The binder covers a patch of L-rhamnose mutarotase, from the Terrabacteria group, made of a short loop, the helical stretches on either side of it, and part of a helix from later in the chain. Alanine, valine and tryptophan make the loop nonpolar, while the helices surround it with several charged side chains.

Target sequence: MKIGLHTRLKPGAEERYEEYHRAVWPEVLEGIRRVGISKYVIFRDGLDLFHFIECDDYDHAIAELARSPLNQKWEAEMAPMTTVAHDFSGKGSDRMSLIFEL

The binder was a nanobody of 120 residues, which started as: QVQLVESGGGVVQPGRSLRLSCAASGFTDSIRYIGWYRQAPGKQRELVASIIIPVDKINYADSVKGRFTISRDNSKNTMYLQMNSLKPEDTAVYYCATQTFRDGKTELYWGQGTQVTVSS

Co-folded model of the target and the binder:
């Protein structure tokens, strides 16, 4: 399944956010793969972040990541830089509609 | 594309110190993450300390905070792990790791490891 997310940075956090994502902790990357995420891409336009995710079961993947102490630690590093964060609650407040696929 | 060689391991008594070194070669300009990991017999490999660069945010495992210090020498493409107040529980093979970033993609590289043994 293909998932689009929309999150948002605080003004001035752009460079620091990108620096962290050039150096994502290897164990975080491994954890993302372990929950069934096969592709994860982030685009930035100004303060807006657009995430593209491919996985078999996103609701399962997000539930496992929400319980992960490692993911919680990574998300704590992200929190100071965002005004709209990735939603791990399962409510999908960050989800975009998929309207076309070729 | 990046080669890593660890050194400085050995056998020491509890309470002593060791300094590990990791020399990087190859396409080192794209390195954005450096870290030390360890693996004890029968256990999973675990993070000890890491730095993300150029922001220089350091992360330590709780078990080594206050005893271990990660650092790097930019001019020599070398990173270090200073290990003070060593305990038998620190006995493991220590691995240097780096992640490169190019064109939106990361690649992870590992050294061959160096043995650290803390015993009386």
């Amino acid at each position: 399944m293909k998932i689009g997310l929309h999150t948002r940075l605080k003004p001035g956090a752009e460079e620091r956010y990108e620096e962290y994502h050039r150096a994502v902790w290897p164990e975080v990357l491994e954890g993302i793969r372990r929950v069934g995420i096969s592709k994860y891409v982030i685009f930035r336009d100004g303060l807006d972040l657009f995430h593209f995710i491919e996985c078999d079961d996103y609701d399962h993947a997000i539930a496992e990541l929400a319980r992960s102490p490692l993911n919680q630690k990574w998300e704590a590093e992200m929190a100071p830089m965002t005004t709209v964060a990735h939603d791990f609650s399962g409510k999908g407040s960050d989800r975009m509609s998929l309207i076309f696929e070729l | 594309q990046v080669q890593l060689v660890e050194s400085g391991g050995g056998v020491v008594q509890p309470g002593r110190s060791l300094r590990l070194s990791c020399a990087a070669s190859g396409f080192t300009d794209s390195i954005r993450y450096i870290g030390w990991y360890r693996q004890a017999p029968g256990k999973q490999r675990e993070l000890v300390a890491s730095i993300i660069i150029p922001v220089d945010k350091i992360n330590y495992a709780d078990s080594v905070k206050g005893r271990f210090t990660i650092s790097r020498d930019n001019s020599k493409n070398t990173m270090y792990l200073q290990m003070n107040s060593l305990k038998p529980e620190d006995t493991a093979v220590y691995y240097c790791a780096t992640q490169t970033f190019r064109d939106g993609k990361t690649e992870l590289y590992w050294g061959q490891g160096t043995q650290v043994t803390v015993s009386s």

Residues are numbered sequentially along each chain, not by an antibody scheme. All structures and changes in binding were computed rather than measured, and reflect how a structure prediction model judged each mutant's interface.

At the start, binder Tyr33 in CDR1 lay against target Trp25 and Pro26. In CDR2, Ile52 rested on target Tyr20 and Ala23, and Lys57 formed a salt bridge with target Glu77. In CDR3, Phe101 leaned on target Arg22, while Gln99 and Leu108 met target Pro26. Framework residues Tyr37 and Leu47 reached target Glu27.

## Mutant 1: V55K/F101D

The pair V55K/F101D gave a large predicted loss. Binder Val55, in CDR2, had only grazed target Arg16 and Glu19, while Phe101 had lain against target Arg22. The model could not place the mutant with confidence, so its contacts were unknown, and this comparison could not apportion the loss between the mutations.

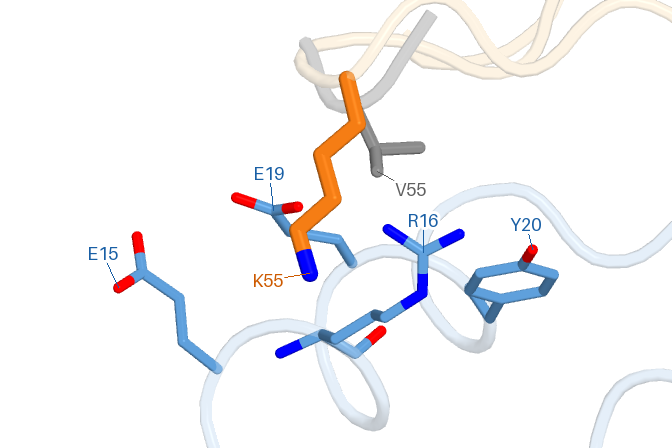
V55K laid onto the earlier design's pose, with the old side chain in gray, the new one in orange, and target Glu15, Arg16, Glu19 and Tyr20 in blue. Only one of the repeated predictions is pictured each time, with dashes for its possible hydrogen bonds; the discussion ignores those that don't recur across predictions.

## Mutant 2: Y33N/L108M

Y33N/L108M underperformed the starting design in silico by a wide margin. Binder Tyr33 and Leu108 had both touched target Pro26, and the tyrosine also met Trp25. No reliable pose emerged. Disturbing the cover over these nonpolar rings was a plausible cause, though either mutation could have contributed.

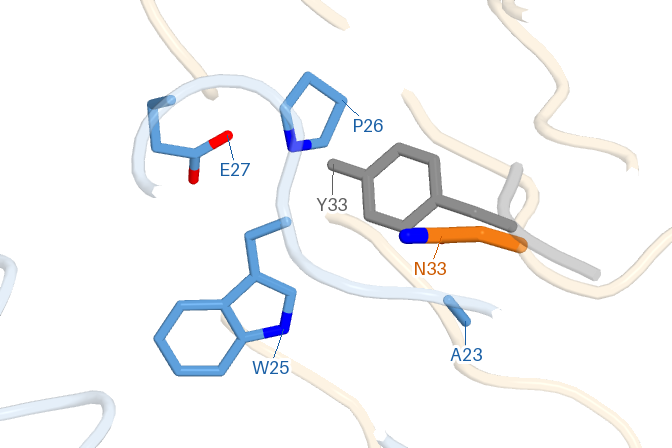
Y33N beside target Ala23, Trp25, Pro26 and Glu27.

## Mutant 3: V55K

With V55K alone, predicted affinity was lower than at the start. Where valine had scarcely reached the target, lysine formed a salt bridge with target Glu19, and binder Arg45 gained one with target Glu30. However, binder Ile52 lost its packing against target Tyr20 and Ala23, and binder Lys57 lost its bridge to Glu77. The new charge pairs apparently did not repay what was given up.

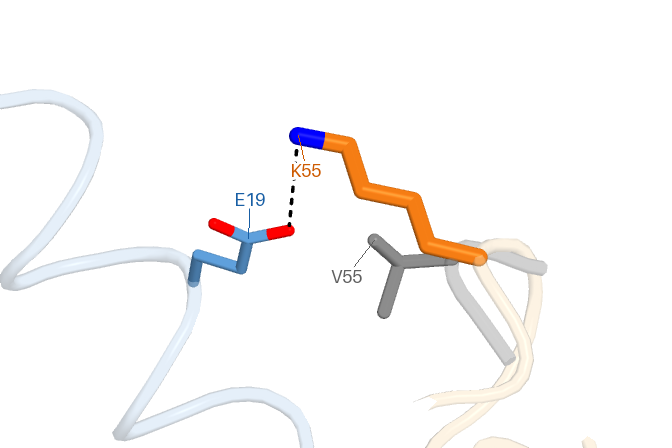
V55K and target Glu19, with the old binder laid onto the new pose.

## Mutant 4: F101K

F101K made the starting design far less likely to bind, by the model. The phenylalanine ring had rested against target Arg22, and with lysine there was no trustworthy pose. An aromatic face suits the flat, charged end of arginine, so replacing it with another positive charge probably exchanged packing for repulsion.

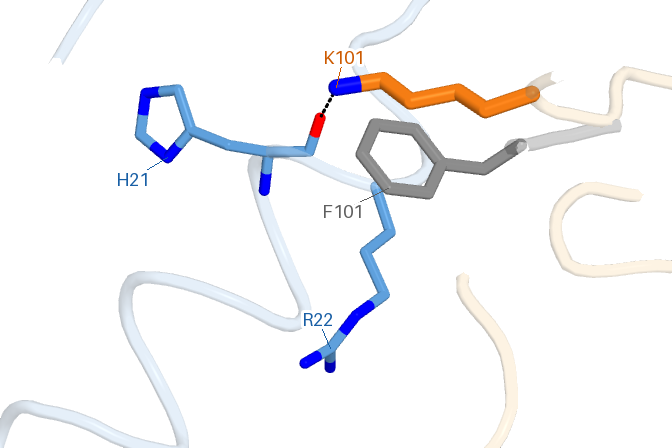
F101K next to target His21 and Arg22.

## Mutant 5: I52Q

I52Q was expected to hurt binding severely. Binder Ile52 had sat on the ring of target Tyr20 and the methyl group of Ala23. The mutant's position was uncertain, but a polar amide seemed a poor match for such a surface, where it would shed water with few hydrogen bonds in return.

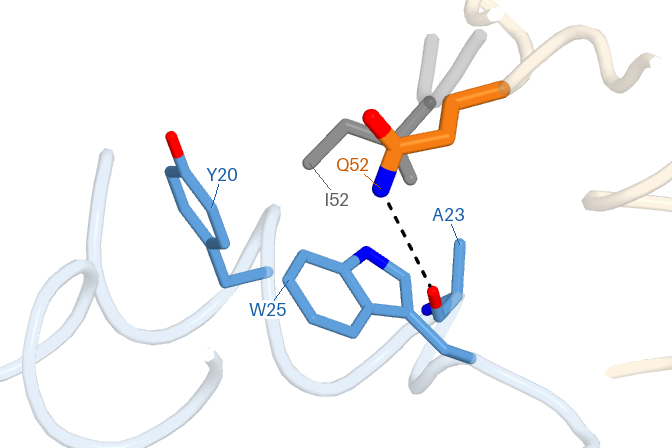
I52Q among target Tyr20, Ala23 and Trp25.

## Mutant 6: Y33W/Q99M

Y33W/Q99M brought a steep predicted loss against the starting design. Binder Tyr33 had covered target Trp25 and Pro26, and binder Gln99 had touched Pro26 and hydrogen-bonded to the backbone of target Val24. Methionine lacks the amide for that bond, and tryptophan may have been too bulky. Without a dependable pose or separate mutants, neither explanation could be singled out.

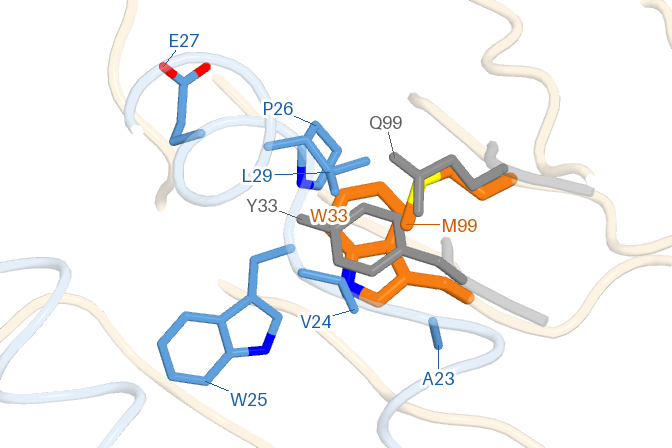
Y33W and Q99M along target residues Ala23 to Glu27 and Leu29.

## Mutant 7: N59H

N59H, in CDR2, underperformed in silico. Asparagine had hydrogen-bonded to target Lys73, whereas histidine bonded to target Glu77 and packed against it and Trp25. The Lys73 bond may have been the more useful one, but the contacts did not clearly explain the loss.

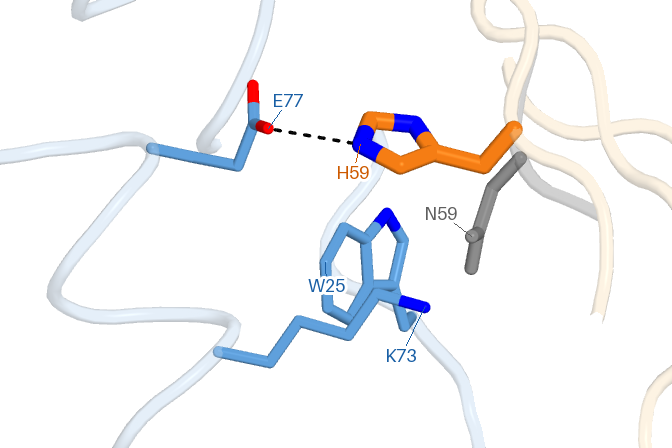
N59H with target Trp25, Lys73 and Glu77.

## Mutant 8: I52T/F101D

For I52T/F101D, predicted affinity was much lower, and the starting design remained the best design so far. The model found no convincing placement. Threonine offered less nonpolar surface to target Tyr20 and Ala23, and aspartate removed the ring beside target Arg22. A charge opposite to that arginine's did not rescue the pair, although each mutation's share was unknown.

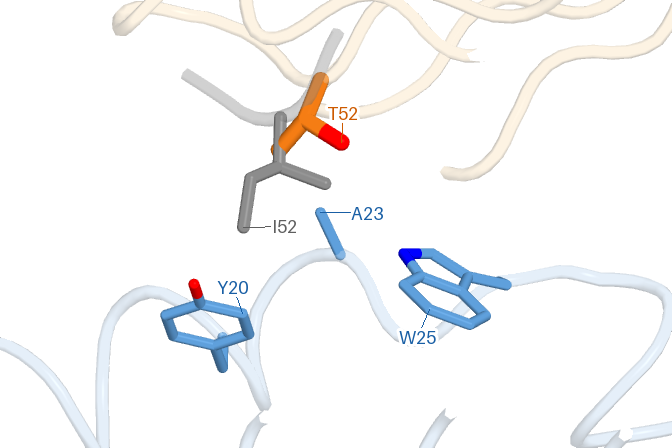
I52T near target Tyr20, Ala23 and Trp25.

## Mutant 9: E107Y

E107Y, in CDR3, produced a predicted gain and was carried forward in the best design so far. Neither glutamate nor tyrosine made steady contact with the target. Elsewhere, binder Tyr37 gained packing on target Pro26, binder Asn59 met target Trp25, and the backbone of binder Tyr60 hydrogen-bonded to target Lys73. The effect was presumably indirect, perhaps through the shape of CDR3 or the seating of the nanobody.

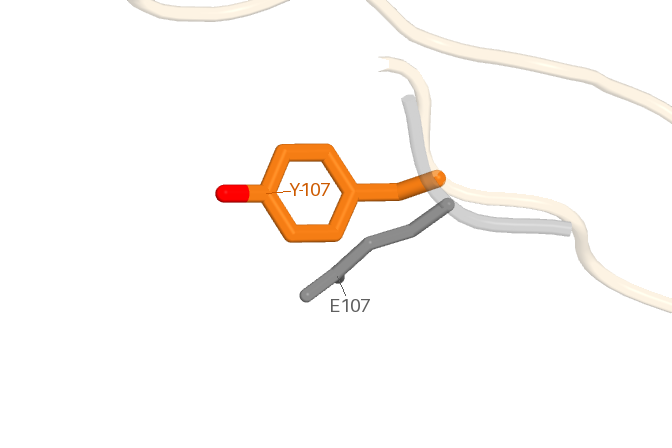
E107Y, with no target residue close enough to be drawn.

## Mutant 10: Y33N

Added to the E107Y design, Y33N was expected to hurt greatly. Binder Tyr33 had by now spanned target Ala23, Trp25 and Pro26, but asparagine kept only Ala23. With the mutation isolated, the result suggested that a broad ring against the target's tryptophan and proline was valuable.

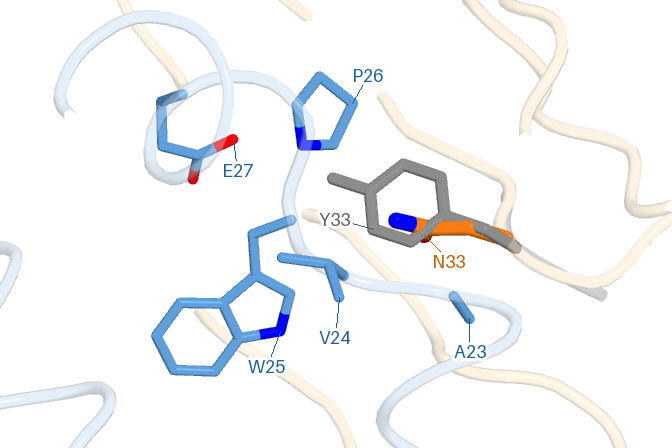
Y33N facing target residues Ala23 to Glu27.

## Mutant 11: S50D

S50D, in CDR2, left the nanobody much less likely to bind, by the model. Serine had only brushed target Trp25, and the mutant could not be positioned reliably. Aspartate may have forced a charge into a sheltered space beside the tryptophan. Even a light contact, it seemed, could leave little freedom for change.

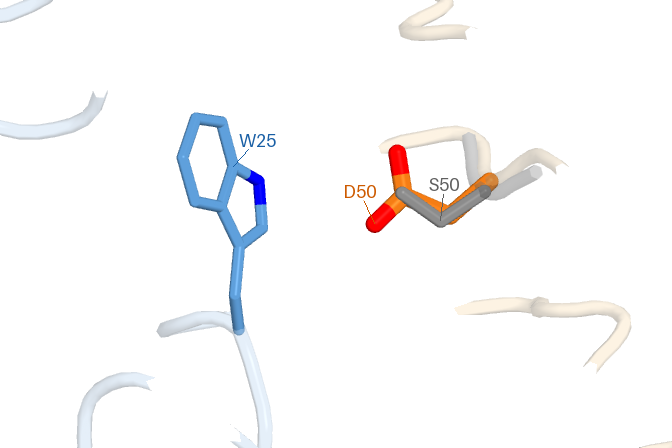
S50D beside target Trp25.

## Mutant 12: T106S

T106S left predicted affinity about the same and was not kept. In CDR3, threonine had lightly touched target His21, Arg22 and Leu29, while serine grazed only Arg22. The missing methyl group had apparently contributed little.

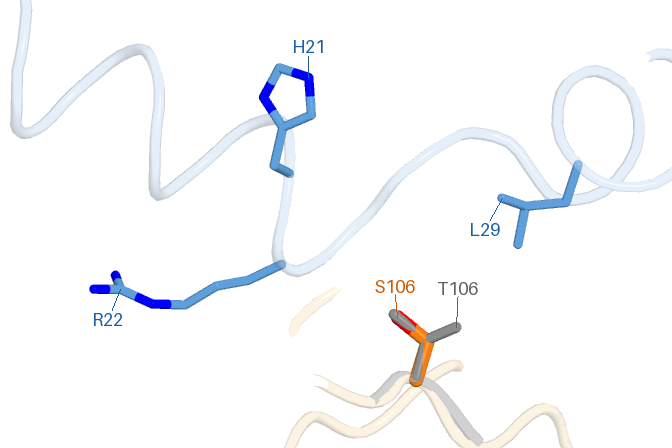
T106S near target His21, Arg22 and Leu29.

## Mutant 13: F101L

F101L heavily underperformed the best design so far in silico. Leucine still lay against target Arg22, as phenylalanine had, so no lost partner accounted for the result. A likely reading was that nonpolar character was not enough, and that the arginine favored a flat aromatic face, which permits a cation–π interaction.

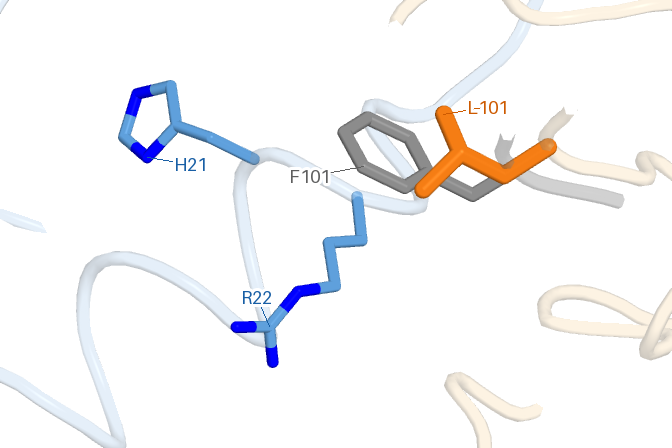
F101L with target His21 and Arg22.

## Mutant 14: F101Y/T106I

F101Y/T106I outperformed the E107Y design in silico, and both mutations joined the best design so far. Binder Tyr101 kept a ring against target Arg22. Ile106 packed against target Arg22, Ala23, Val24 and Leu29, where threonine had made only glancing contact, and binder Arg32 gained a salt bridge with target Glu19. Fuller nonpolar packing was a reasonable explanation, but neither mutation was tested alone, so the credit belonged to the pair.

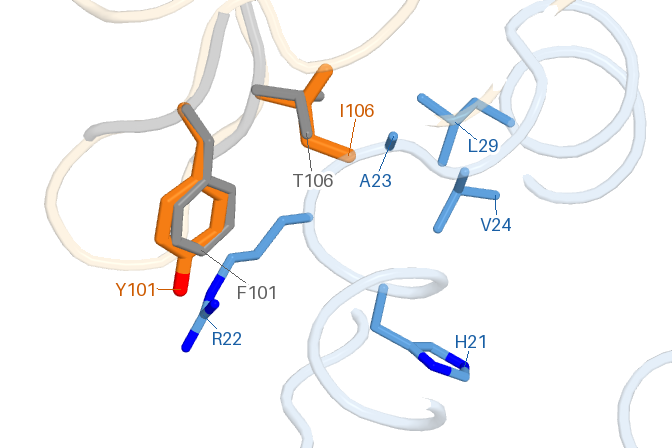
F101Y and T106I with target His21, Arg22, Ala23, Val24 and Leu29.

## Mutant 15: Y33S

Y33S gave a predicted loss against this updated design. Tyrosine had covered target Ala23, Trp25 and Pro26, whereas serine hardly reached Ala23, and binder Ile52 also lost touch with Trp25. Binder Arg32 and Gln99 gained packing on target Arg22 and Ala23, respectively. That may have made the loss milder than with asparagine, though the two mutants had different parents.

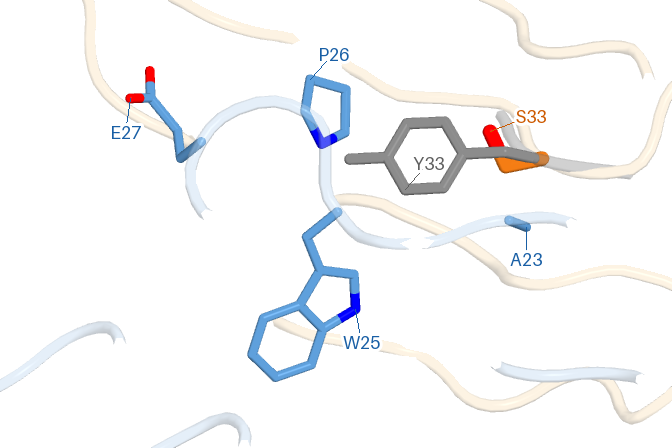
Y33S opposite target Ala23, Trp25, Pro26 and Glu27.

## Mutant 16: Y101K

With Y101K, predicted affinity fell sharply. Binder Tyr101 had rested on target Arg22, and the lysine mutant had no credible pose. As with F101K, the probable cause was the removal of a ring combined with a like charge near the arginine.

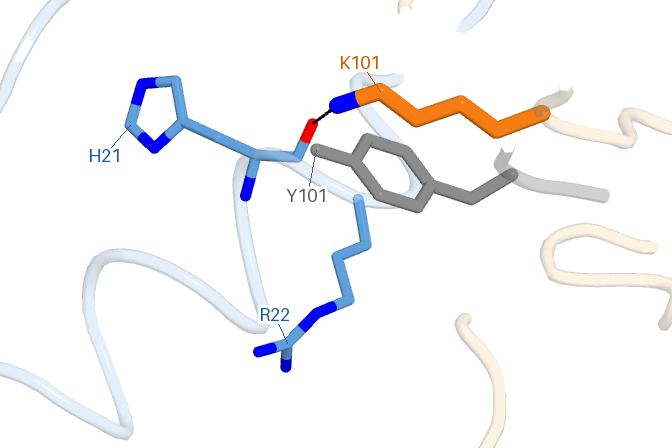
Y101K beside target His21 and Arg22.

## Mutant 17: I52F

I52F was expected to hurt binding and was not kept. Phenylalanine touched target Tyr20, Ala23 and Trp25, just as isoleucine had, but other contacts shifted. Binder Val55 moved from target Glu19 to Tyr20, and binder Arg32 gained packing on Arg22, while binder Lys57 left target Tyr20 and binder Tyr37 left Pro26. The larger side chain may have nudged the nanobody out of its closer fit.

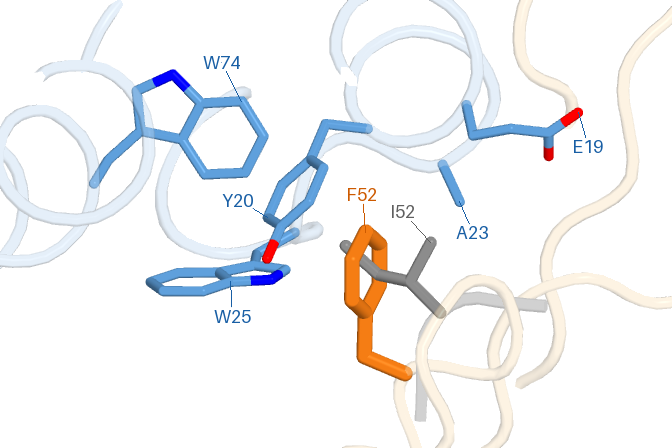
I52F among target Glu19, Tyr20, Ala23, Trp25 and Trp74.

## What the predictions favored

The best design overall carried F101Y/T106I/E107Y and far outperformed the starting design in silico, with a confidently modelled interface.

Final sequence: QVQLVESGGGVVQPGRSLRLSCAASGFTDSIRYIGWYRQAPGKQRELVASIIIPVDKINYADSVKGRFTISRDNSKNTMYLQMNSLKPEDTAVYYCATQTYRDGKIYLYWGQGTQVTVSS

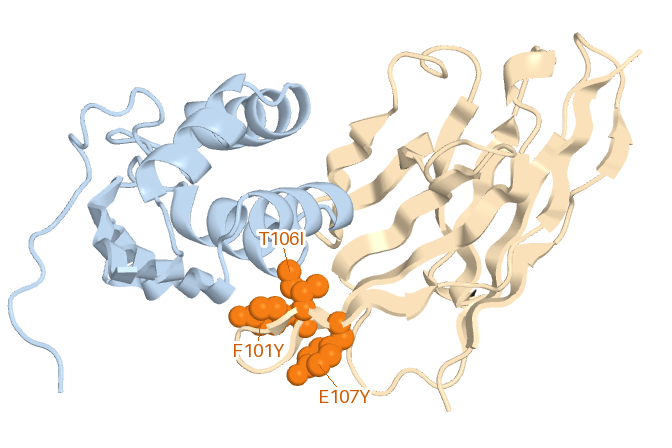
The whole final complex, with the target in pale blue, the binder in pale orange, and the side chains changed by F101Y/T106I/E107Y as orange spheres.

The predictions favored close nonpolar cover over the target's loop and its neighbors. On the binder, that meant tyrosine at position 33 against target Ala23, Trp25 and Pro26, and isoleucine at 52 against target Tyr20, Ala23 and Trp25. Position 101 called for an aromatic ring beside target Arg22. Tyrosine there, together with isoleucine at 106 reaching target Val24 and Leu29, was expected to help, as was tyrosine at 107 despite its lack of steady contact.

Polar contacts surrounded this core in the final model. Binder Arg32 and Lys57 formed salt bridges with target Glu19 and Glu77, while binder Tyr37, Asn59 and Gln99 hydrogen-bonded to target Glu27, Lys73 and the Val24 backbone, respectively. Of these binder residues, only Asn59 was mutated alone, and it was preferred to histidine.

The model disfavored small polar residues at binder position 33, aspartate at 50, glutamine or the bulkier phenylalanine at 52, lysine at 55, and lysine or leucine at 101. A new salt bridge or hydrogen bond brought no predicted gain in the mutants where it came at the expense of existing contacts.